Side-chain changes in a minibinder for a Cytophagales sensor of ECF-type sigma factor

The target is the sensor of ECF-type sigma factor from Cytophagales: MNLRLLKKFGIFPVLLLLLSLSTASAQRRSEEEMKKIQDAKVAIITNRLNLTSEQSTGFWPIYNEYSQKRREIHRAQRRIINEKKAEGKADEQVLNNLKEVQELKQKELDLEKEYQNRFLKVITAGQVIELYKAEKTFNDMLLQRLKQ

The starting binder is a helical miniprotein of 78 residues: MSDSFESFSESFSSLQEVEKLFLQLVESYDPDGDERIEELLNSEKGLKLMRELAENGSPKVQPLAREYLEEYEEELEE

Modelled complex:
């Protein structure tokens, strides 16, 4: 930053710049924490599955797509549960919401079956089992971090 | 007049980080997910975090946190 330029416009632009840097630093720190969490997940999965370079190239695009679709289903399930409480309404509507959650659970199972077949074209069945174990390990680590 | 304001701002920033971790945990696929939330609520820090999310979390998180707290408190009364 050129000090002569800052003096030309007075002290308020310097203060605004300092405030912007502080805000950007806090947001960047939050993004760095999320990246560390994602990097930990990648490391756990890669190490537990013992992925080769060829397997990694084929596996990660499939896994990332699967994870995104799975998150969308889970979000839909939670939205239905939250809506039933917001209205405090009749048993018939609550029963319909429970049926919708059941249908979303069926979709999740169908998604799992579809992507298990896709995984098996790139990794072994033993590695698929290790994937499920690695995800459990990662979720246990998230829990322990929230408890500390 | 400023110390309370500064502390209040830090809590909101820290709560946003907690909220992201909480959502990551809740949105993960895991047959044991409900057990993990129960374990969180059985810890002193986890219970405080959930209460903070229920009061001051985002509109997406507040109702979810309140629901978990209501179920937890019902089980204690049994």
């Amino acid at each position: 930053m050129n000090l002569r330029l800052l003096k030309k416009f007075g002290i308020f632009p310097v203060l605004l710049l300092l405030l912007s840097l502080s805000t950007a630093s806090a947001q960047r720190r939050s993004e760095e924490e999320m990246k560390k969490i994602q990097d930990a997940k990648v490391a756990i999965i890669t190490n537990r599955l013992n992925l080769t370079s060829e397997q990694s190239t084929g596996f990660w695009p499939i896994y990332n797509e699967y994870s995104q679709k799975r998150r969308e289903i889970h979000r839909a399930q939670r939205r239905i549960i939250n809506e039933k409480k917001a209205e405090g309404k009749a048993d018939e509507q609550v029963l319909n919401n429970l049926k919708e959650v059941q249908e979303l659970k069926q979709k999740e199972l169908d998604l799992e079956k579809e992507y298990q077949n896709r995984f098996l074209k790139v990794i072994t069945a033993g590695q698929v089992i290790e994937l499920y174990k690695a995800e459990k390990t990662f979720n246990d680590m998230l829990l322990q971090r929230l408890k500390q | 007049m400023s110390d309370s304001f500064e502390s209040f701002s830090e809590s909101f920033s820290s709560l946003q980080e907690v909220e992201k971790l909480f959502l990551q945990l809740v949105e993960s696929y895991d047959p044991d997910g409900d057990e993990r939330i129960e374990e969180l609520l059985n810890s002193e820090k986890g219970l405080k975090l959930m209460r903070e999310l229920a009061e001051n979390g985002s509109p997406k998180v507040q109702p979810l946190a309140r629901e978990y707290l209501e179920e937890y408190e019902e089980e204690l009364e049994e």

The site is almost entirely helical. One stretch of the target presents Ser30, Glu33 and Ile37, and another is rich in basic residues, with Arg71, Arg75 and Arg78 around His74. A third offers nonpolar Leu142, Leu143 and Leu146, flanked by Asn139 and Lys147. All structures and binding effects described here come from computation, not measurement.

Each variant is made from, and compared with, the best design so far, called the template. Changes always name binder residues.

1. Do Glu27→Leu and Leu49→Val give the target a stronger partner than the starting design? Result: No, a weaker one is predicted. In the template, binder Glu27 makes a backbone hydrogen bond with target His74, and binder Leu49 rests against target Leu146. The variant cannot be placed reliably on the target, so the responsible change is unknown.

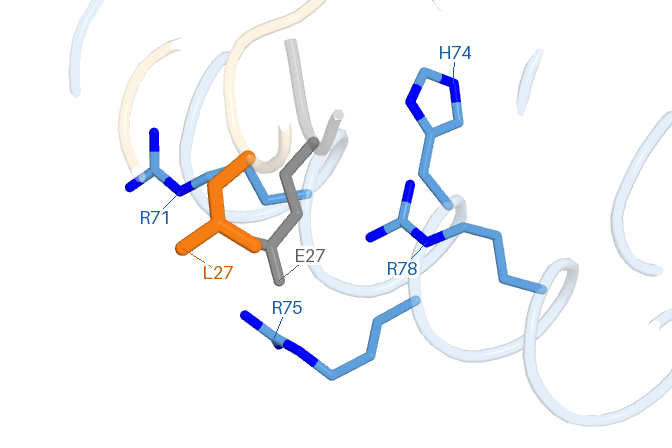
Glu27→Leu beside target Arg71, His74, Arg75 and Arg78, with the old side chain gray, the new one orange and target residues blue. These views use one predicted model apiece and draw its polar contacts as dashes; the text follows the consensus of the predictions, so the two can differ.

2. Is Glu17→Thr deleterious to binding? Result: No, it is predicted to be advantageous, and it enters the template. The old glutamate only grazes target Ser30, whereas threonine sits against target Glu33 and hydrogen-bonds to it. Removing a negative charge near that acidic residue plausibly explains the gain.

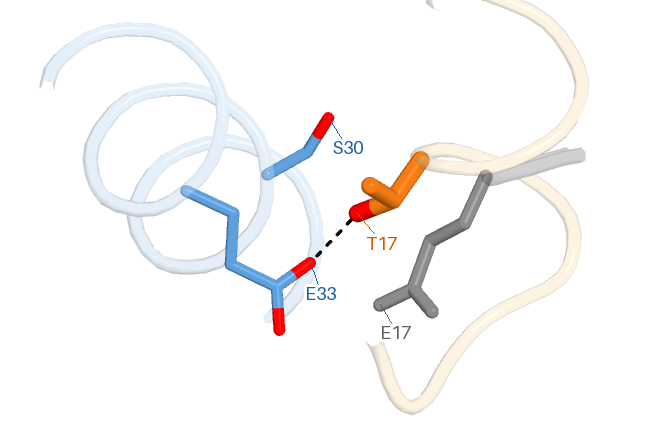
Glu17→Thr beside target Ser30 and Glu33.

3. How do Gln16→Arg, Thr17→Asp, Tyr29→Leu and Asp32→Lys change binding? Result: They erode predicted binding severely, and the template stays. Beforehand, binder Gln16 makes little contact, Thr17 bonds to target Glu33, Tyr29 lies against a target patch including Arg70 and His74, and Asp32 pairs with target Lys136. No dependable arrangement emerges for the variant. Like charges facing target Glu33 and Lys136 may contribute, but no change is tested alone.

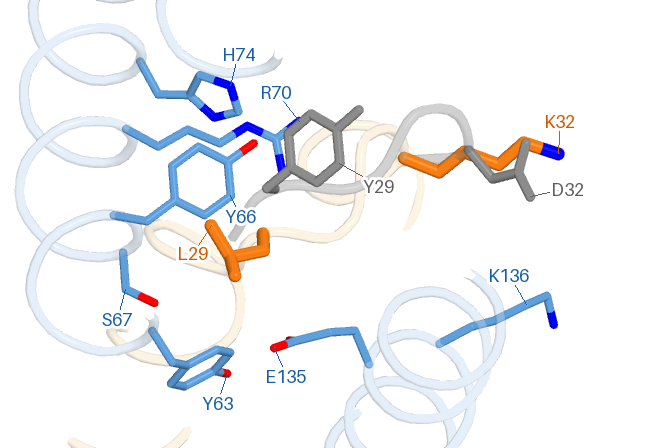
Tyr29→Leu and Asp32→Lys with target residues including Arg70, His74 and Lys136.

4. Briefly, what do Glu10→Asp and Glu27→Met do to binding? Result: They impair it in the model and are dropped. The shorter Asp10 keeps a backbone hydrogen bond with target Arg145 but loses the salt bridge to target Lys36. Binder Met27 lies against target His74 and Arg78 but cannot replace the salt bridge to target Arg75. Either lost charge pair could matter.

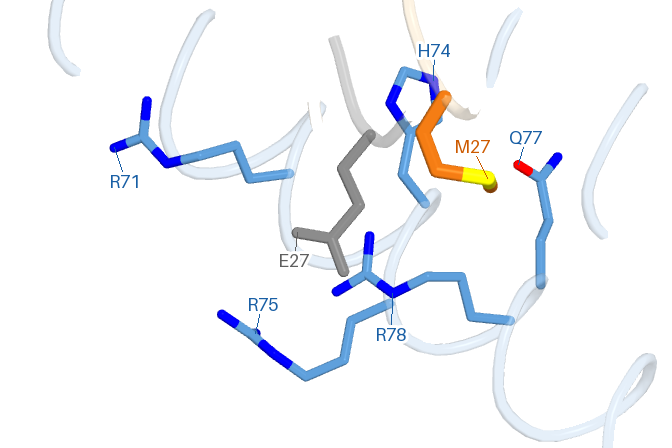
Glu27→Met with target Arg71, His74, Arg75, Gln77 and Arg78.

5. What happens to binding in the variant with Phe5→Leu and Asp34→Asn? Result: It is expected to stay about the same, so the template is kept. Binder residue 5 moves from target Arg145 and Gln148 to target Ile44, while binder residue 34 gives up a faint contact with target Arg78. The bonds from binder Asp30 to target Asn139 and from binder Asp32 to target Lys136 also disappear, suggesting that neither is essential.

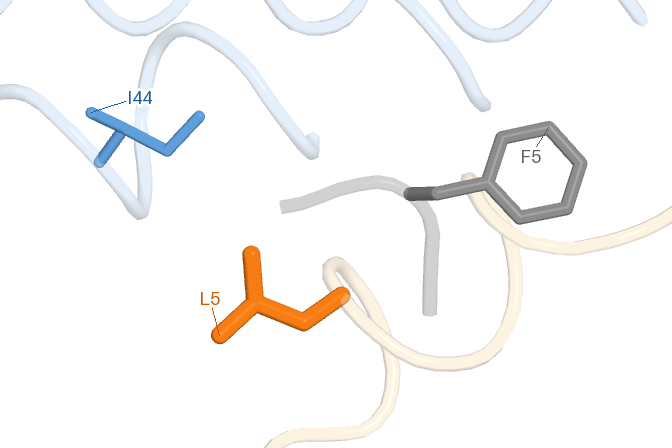
Phe5→Leu near target Ile44, with the old binder overlaid on the new pose.

6. Do Ser9→Met and Asp30→Pro give the target a stronger partner than the template? Result: Yes, a stronger partner is predicted, and both are carried forward. Binder Ser9 hardly reaches target Arg145, but methionine settles against both it and target Leu142. Binder residue 30 trades a hydrogen bond to target Asn139 for contact with target His74. Added nonpolar contact or a loop stiffened by proline could account for the gain.

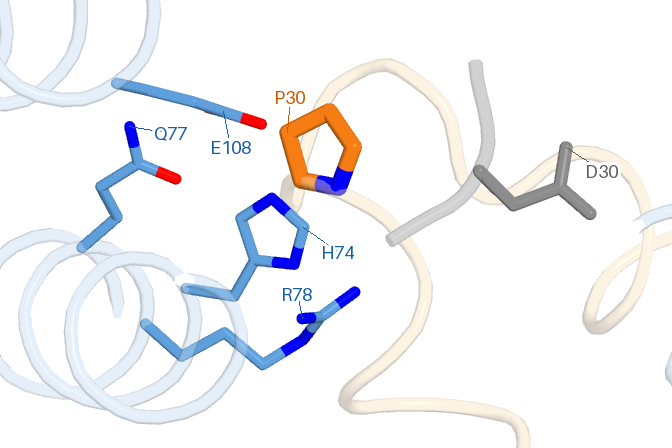
Asp30→Pro near target His74, Gln77, Arg78 and Glu108, with the old binder overlaid on the new pose.

7. Are Thr17→Leu, Lys20→Gln, Pro31→Gly and Glu67→Gln deleterious to binding? Result: Yes, they are computed to be deleterious and are discarded. Binder residue 17 loses hydrogen bonds to target Ser30 and Glu33, while residue 20 leaves target Met34 and bonds to target Ser30. Binder Pro31 nestles against target Gln77, Arg78 and Ile81, where glycine offers only a backbone bond to Gln77. Binder residue 67 swaps a salt bridge with target Lys85 for a hydrogen bond to target Asn82. Losing proline's contact surface and rigidity is one possible cause.

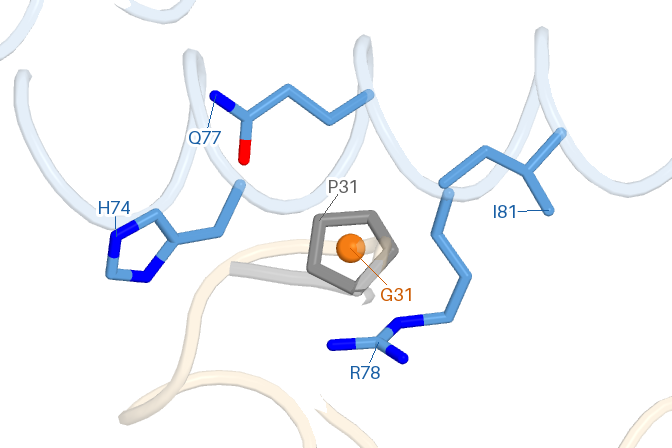
Pro31→Gly with target His74, Gln77, Arg78 and Ile81.

8. How do Met1→Phe, Met9→Glu, Leu25→Asn and Glu27→Gln change binding? Result: They sharply erode modelled binding, and none is kept. In the template, binder Met1 touches target Ile44 and Met141, Met9 meets target Leu142 and Arg145, Leu25 meets target Asn139 and Leu143, and Glu27 pairs with target Arg75. The variant has no trustworthy bound structure. Putting polar groups against the target's leucines while removing a salt bridge may be costly.

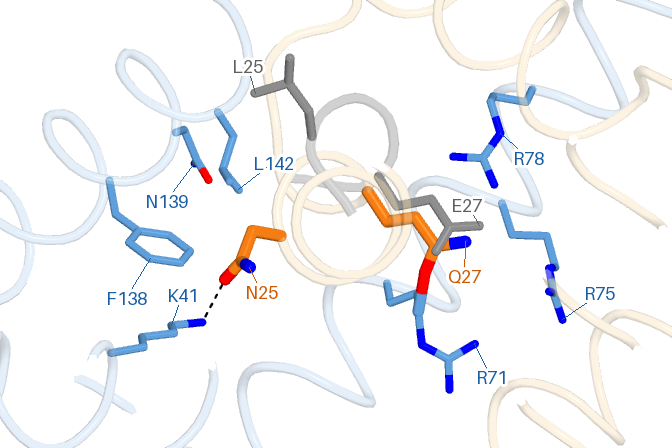
Glu27→Gln and Leu25→Asn with target residues including Arg71, Arg75, Asn139 and Leu142.

9. In short, what do Phe8→Val and Thr17→Leu do to binding? Result: They have essentially no predicted effect, and the template stands. The smaller Val8 loses phenylalanine's contacts with target Lys36 and Ile37. Binder Leu17 still touches target Glu33 but lacks threonine's hydrogen bonds. This suggests that neither the ring nor those bonds are crucial, and fits the idea that position 17 mainly benefits from shedding its negative charge.

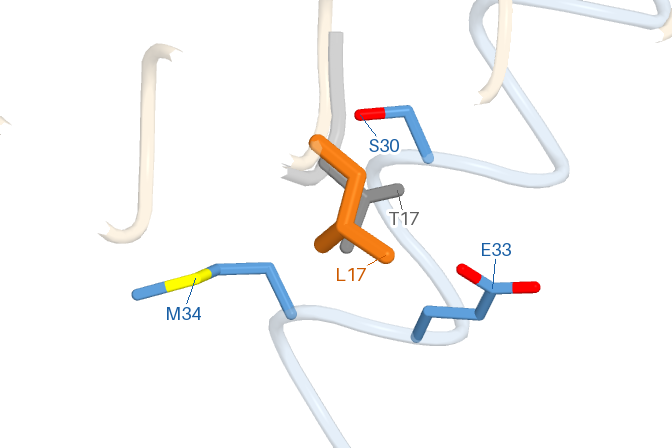
Thr17→Leu beside target Ser30, Glu33 and Met34.

10. What happens to binding with Phe8→Val, Tyr29→Ser, Glu67→Gln and Glu71→Asp? Result: It is predicted to go up, and all four join the template. Binder residue 8 again lets go of target Lys36 and Ile37. Binder Ser29 loses tyrosine's contact with target Asn139 but keeps the backbone hydrogen bonds with target His74 and Arg78. The salt bridge to target Lys85 passes from binder residue 67 to residue 71, which previously had no stable contact. These exchanges do not clearly explain the gain.

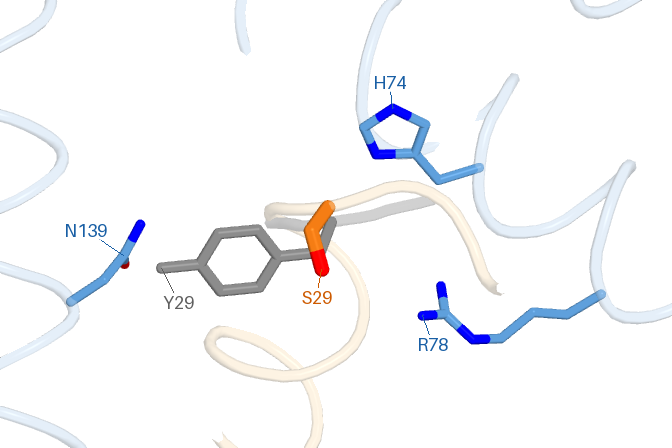
Tyr29→Ser with target His74, Arg78 and Asn139.

11. Does Val18→Ile give the target a stronger partner? Result: No, an equivalent one is predicted, and valine stays. Valine only brushes target Leu146, and isoleucine only brushes target Arg145 and Leu146. The extra carbon apparently buries too little surface to matter.

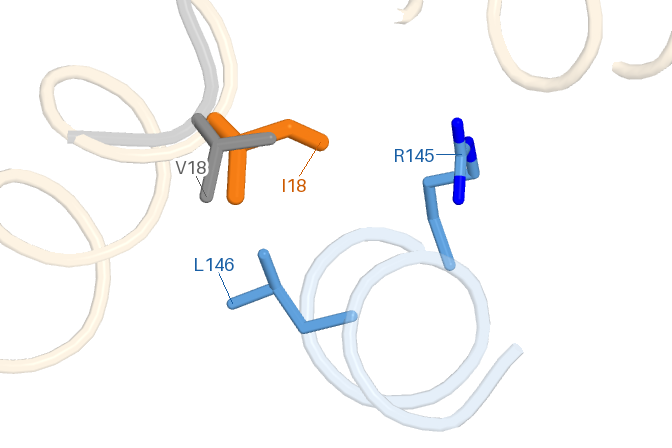
Val18→Ile near target Arg145 and Leu146.

12. Are Leu25→Gln, Pro30→Arg, Arg36→Lys and Leu40→Gln deleterious to binding? Result: Yes, strongly so in the prediction, and the template is unchanged. Binder Leu25 and Leu40 together cover target Asn139, Leu143, Leu146 and Lys147. Binder Pro30 rests on target His74, and binder Arg36 forms a salt bridge with target Asp140. The variant's placement is too uncertain to read. Polar glutamines on the leucine patch and an arginine near the basic helix are both plausible liabilities.

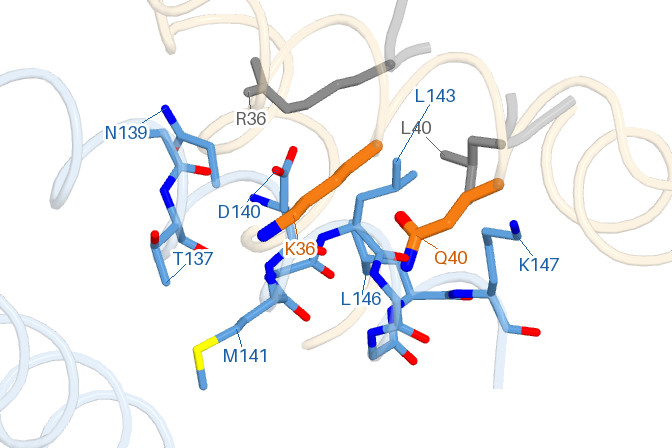
Arg36→Lys and Leu40→Gln along target Lys136 to Lys147, with the variant overlaid on the earlier design's pose.

13. How do Met9→Ile, Lys20→Glu, Val26→Ile and Glu39→Lys change binding? Result: They erode computed binding and are not adopted. Binder residue 9 has no stable contact in either model, and residue 26 keeps its contacts with target Arg78. Binder residue 20 loses its hydrogen bond to target Ser30, while Lys39 forfeits the salt bridge to target Lys147. The charge reversals are therefore the likelier causes, although neither is isolated.

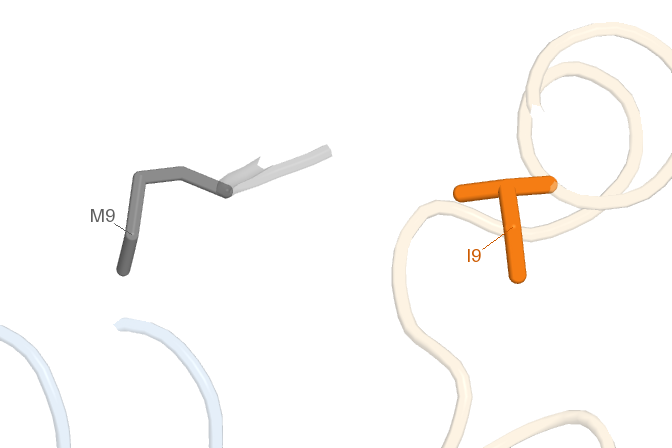
Met9→Ile, with the old binder overlaid on the new pose and no target residue close enough to draw.

14. Briefly, what does Ser28→Leu do to binding? Result: It impairs predicted binding, so serine stays. Serine lightly touches target His74 and Asn139, whereas leucine presses against Asn139. Some contacts form elsewhere, but binder Gln24 loses target Phe138, binder Leu25 loses target Asn139, and binder Ser29 loses its backbone bond with target Arg78. The larger side chain seems to unsettle its neighbours.

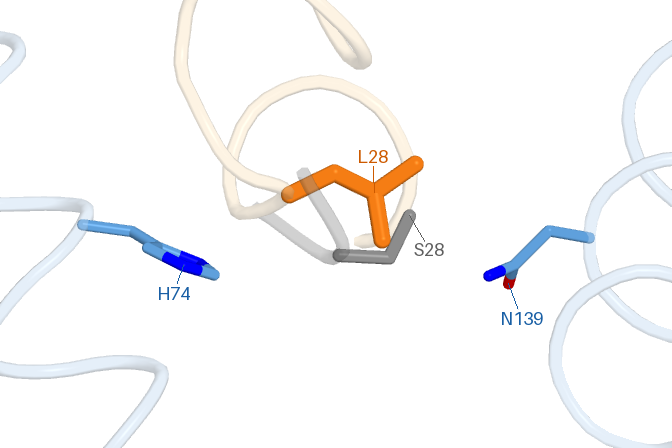
Ser28→Leu with target His74 and Asn139.

15. What happens to binding with Glu39→Asp and Tyr68→Phe? Result: It is expected to rise, and both enter the template. Binder Asp39 preserves the contact with target Leu143 and the salt bridge to target Lys147. Binder Phe68 lies against target Arg78, which tyrosine scarcely reaches. Losing the hydroxyl may let the ring fit better, but either change could be responsible. The gain comes despite lost hydrogen bonds from binder Thr17 and Lys20 to target Glu33 and Ser30, respectively.

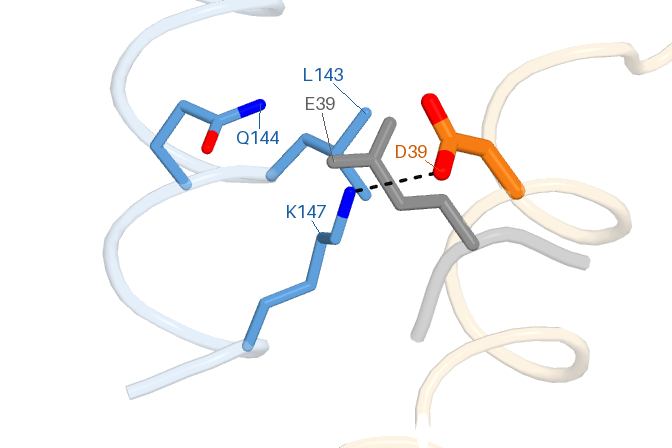
Glu39→Asp beside target Leu143, Gln144 and Lys147.

16. Do Phe5→Val and Gln16→Glu give the target a stronger partner? Result: No, the model gives a weaker one, and the template remains. Binder Phe5 now lies against target Phe138, Met141 and Leu142, while valine finds no lasting contact. Binder residue 16 goes from no stable contact to skimming target Gln27 and Ser30. Lost nonpolar contact is the more likely cause, since the leucine tolerated at position 5 in variant 5 still reaches the target.

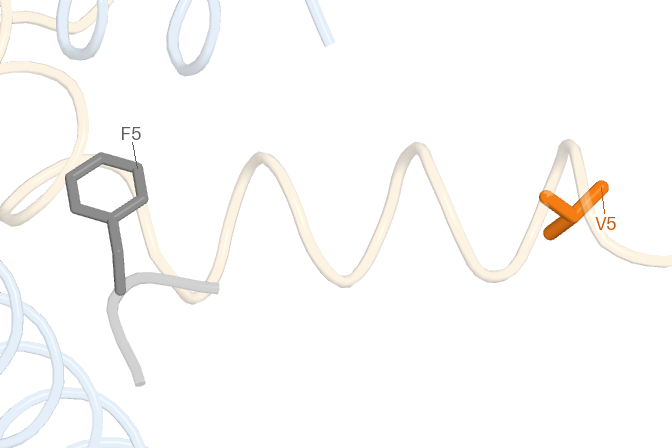
Phe5→Val, with the old binder overlaid on the new pose and no target residue near enough to show.

17. Are Glu27→Asp and Ser28→Leu deleterious to binding? Result: Yes, they are predicted to be highly deleterious, and neither is kept. Binder Asp27 retains glutamate's contacts with target Arg71, His74 and Arg75, including the salt bridge. Binder Leu28 touches target Asn139 but cannot make the hydrogen bond that serine makes in this template. Binder Phe5 shifts away from target Leu142, and binder Phe12 loses contacts with target Lys36 and Arg145. Variant 14 implicates the leucine, though the contacts do not explain why this loss is so large.

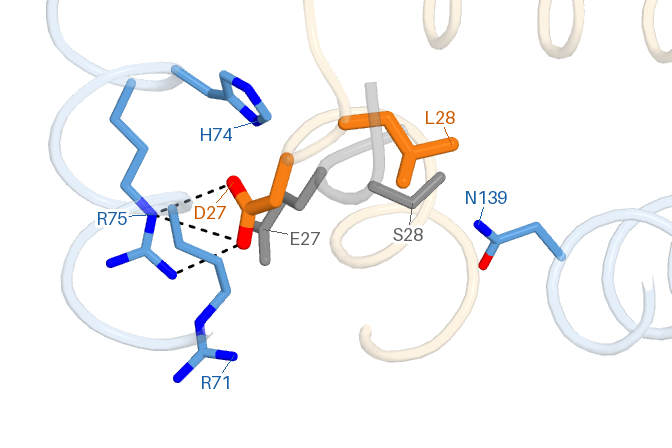
Glu27→Asp and Ser28→Leu with target Arg71, His74, Arg75 and Asn139.

The best design overall is variant 15: MSDSFESVMESFSSLQTVEKLFLQLVESSPPDGDERIEDLLNSEKGLKLMRELAENGSPKVQPLARQFLEDYEEELEE

It carries Phe8→Val, Ser9→Met, Glu17→Thr, Tyr29→Ser, Asp30→Pro, Glu39→Asp, Glu67→Gln, Tyr68→Phe and Glu71→Asp. It is predicted to bind far better than the starting design, and its interface is modelled with confidence.

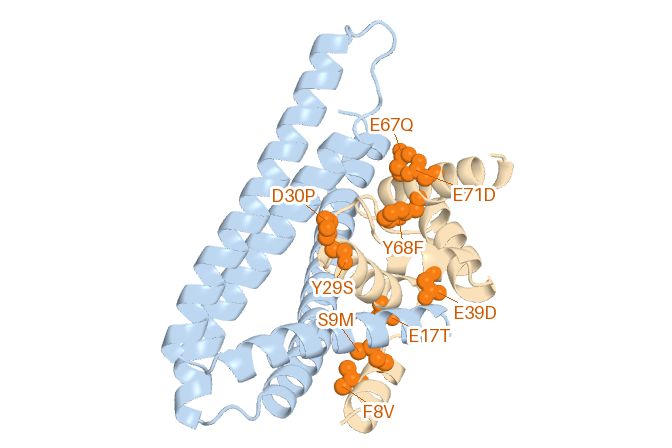
The whole final complex, with the target pale blue, the binder pale orange and side chains that differ from the start as orange spheres.

The predictions favor a binder that covers target Leu142, Leu143 and Leu146 with nonpolar side chains, here binder Leu21, Phe22, Leu25, Leu40 and Leu49. Binder position 5 appears to need a nonpolar residue long enough to reach the target. At the edge of this patch, the favored design has a small serine at position 28 facing target Asn139, an arginine at 36 pairing with target Asp140, and an acidic residue at 39 pairing with target Lys147.

Against the target's basic helix, the predictions favor binder Glu27 near target Arg75, a Ser29–Pro30–Pro31 loop along target His74 to Ile81, and Phe68 on target Arg78, although this support comes from combined changes. The clearest things to avoid, each tested alone, are a glutamate at binder position 17, near target Glu33, and a bulky leucine at position 28. Less directly, the predictions disfavor polar replacements for binder Leu25 and Leu40, glycine at 31, reversed charges at 20 and 39, and every replacement tried for binder Glu27.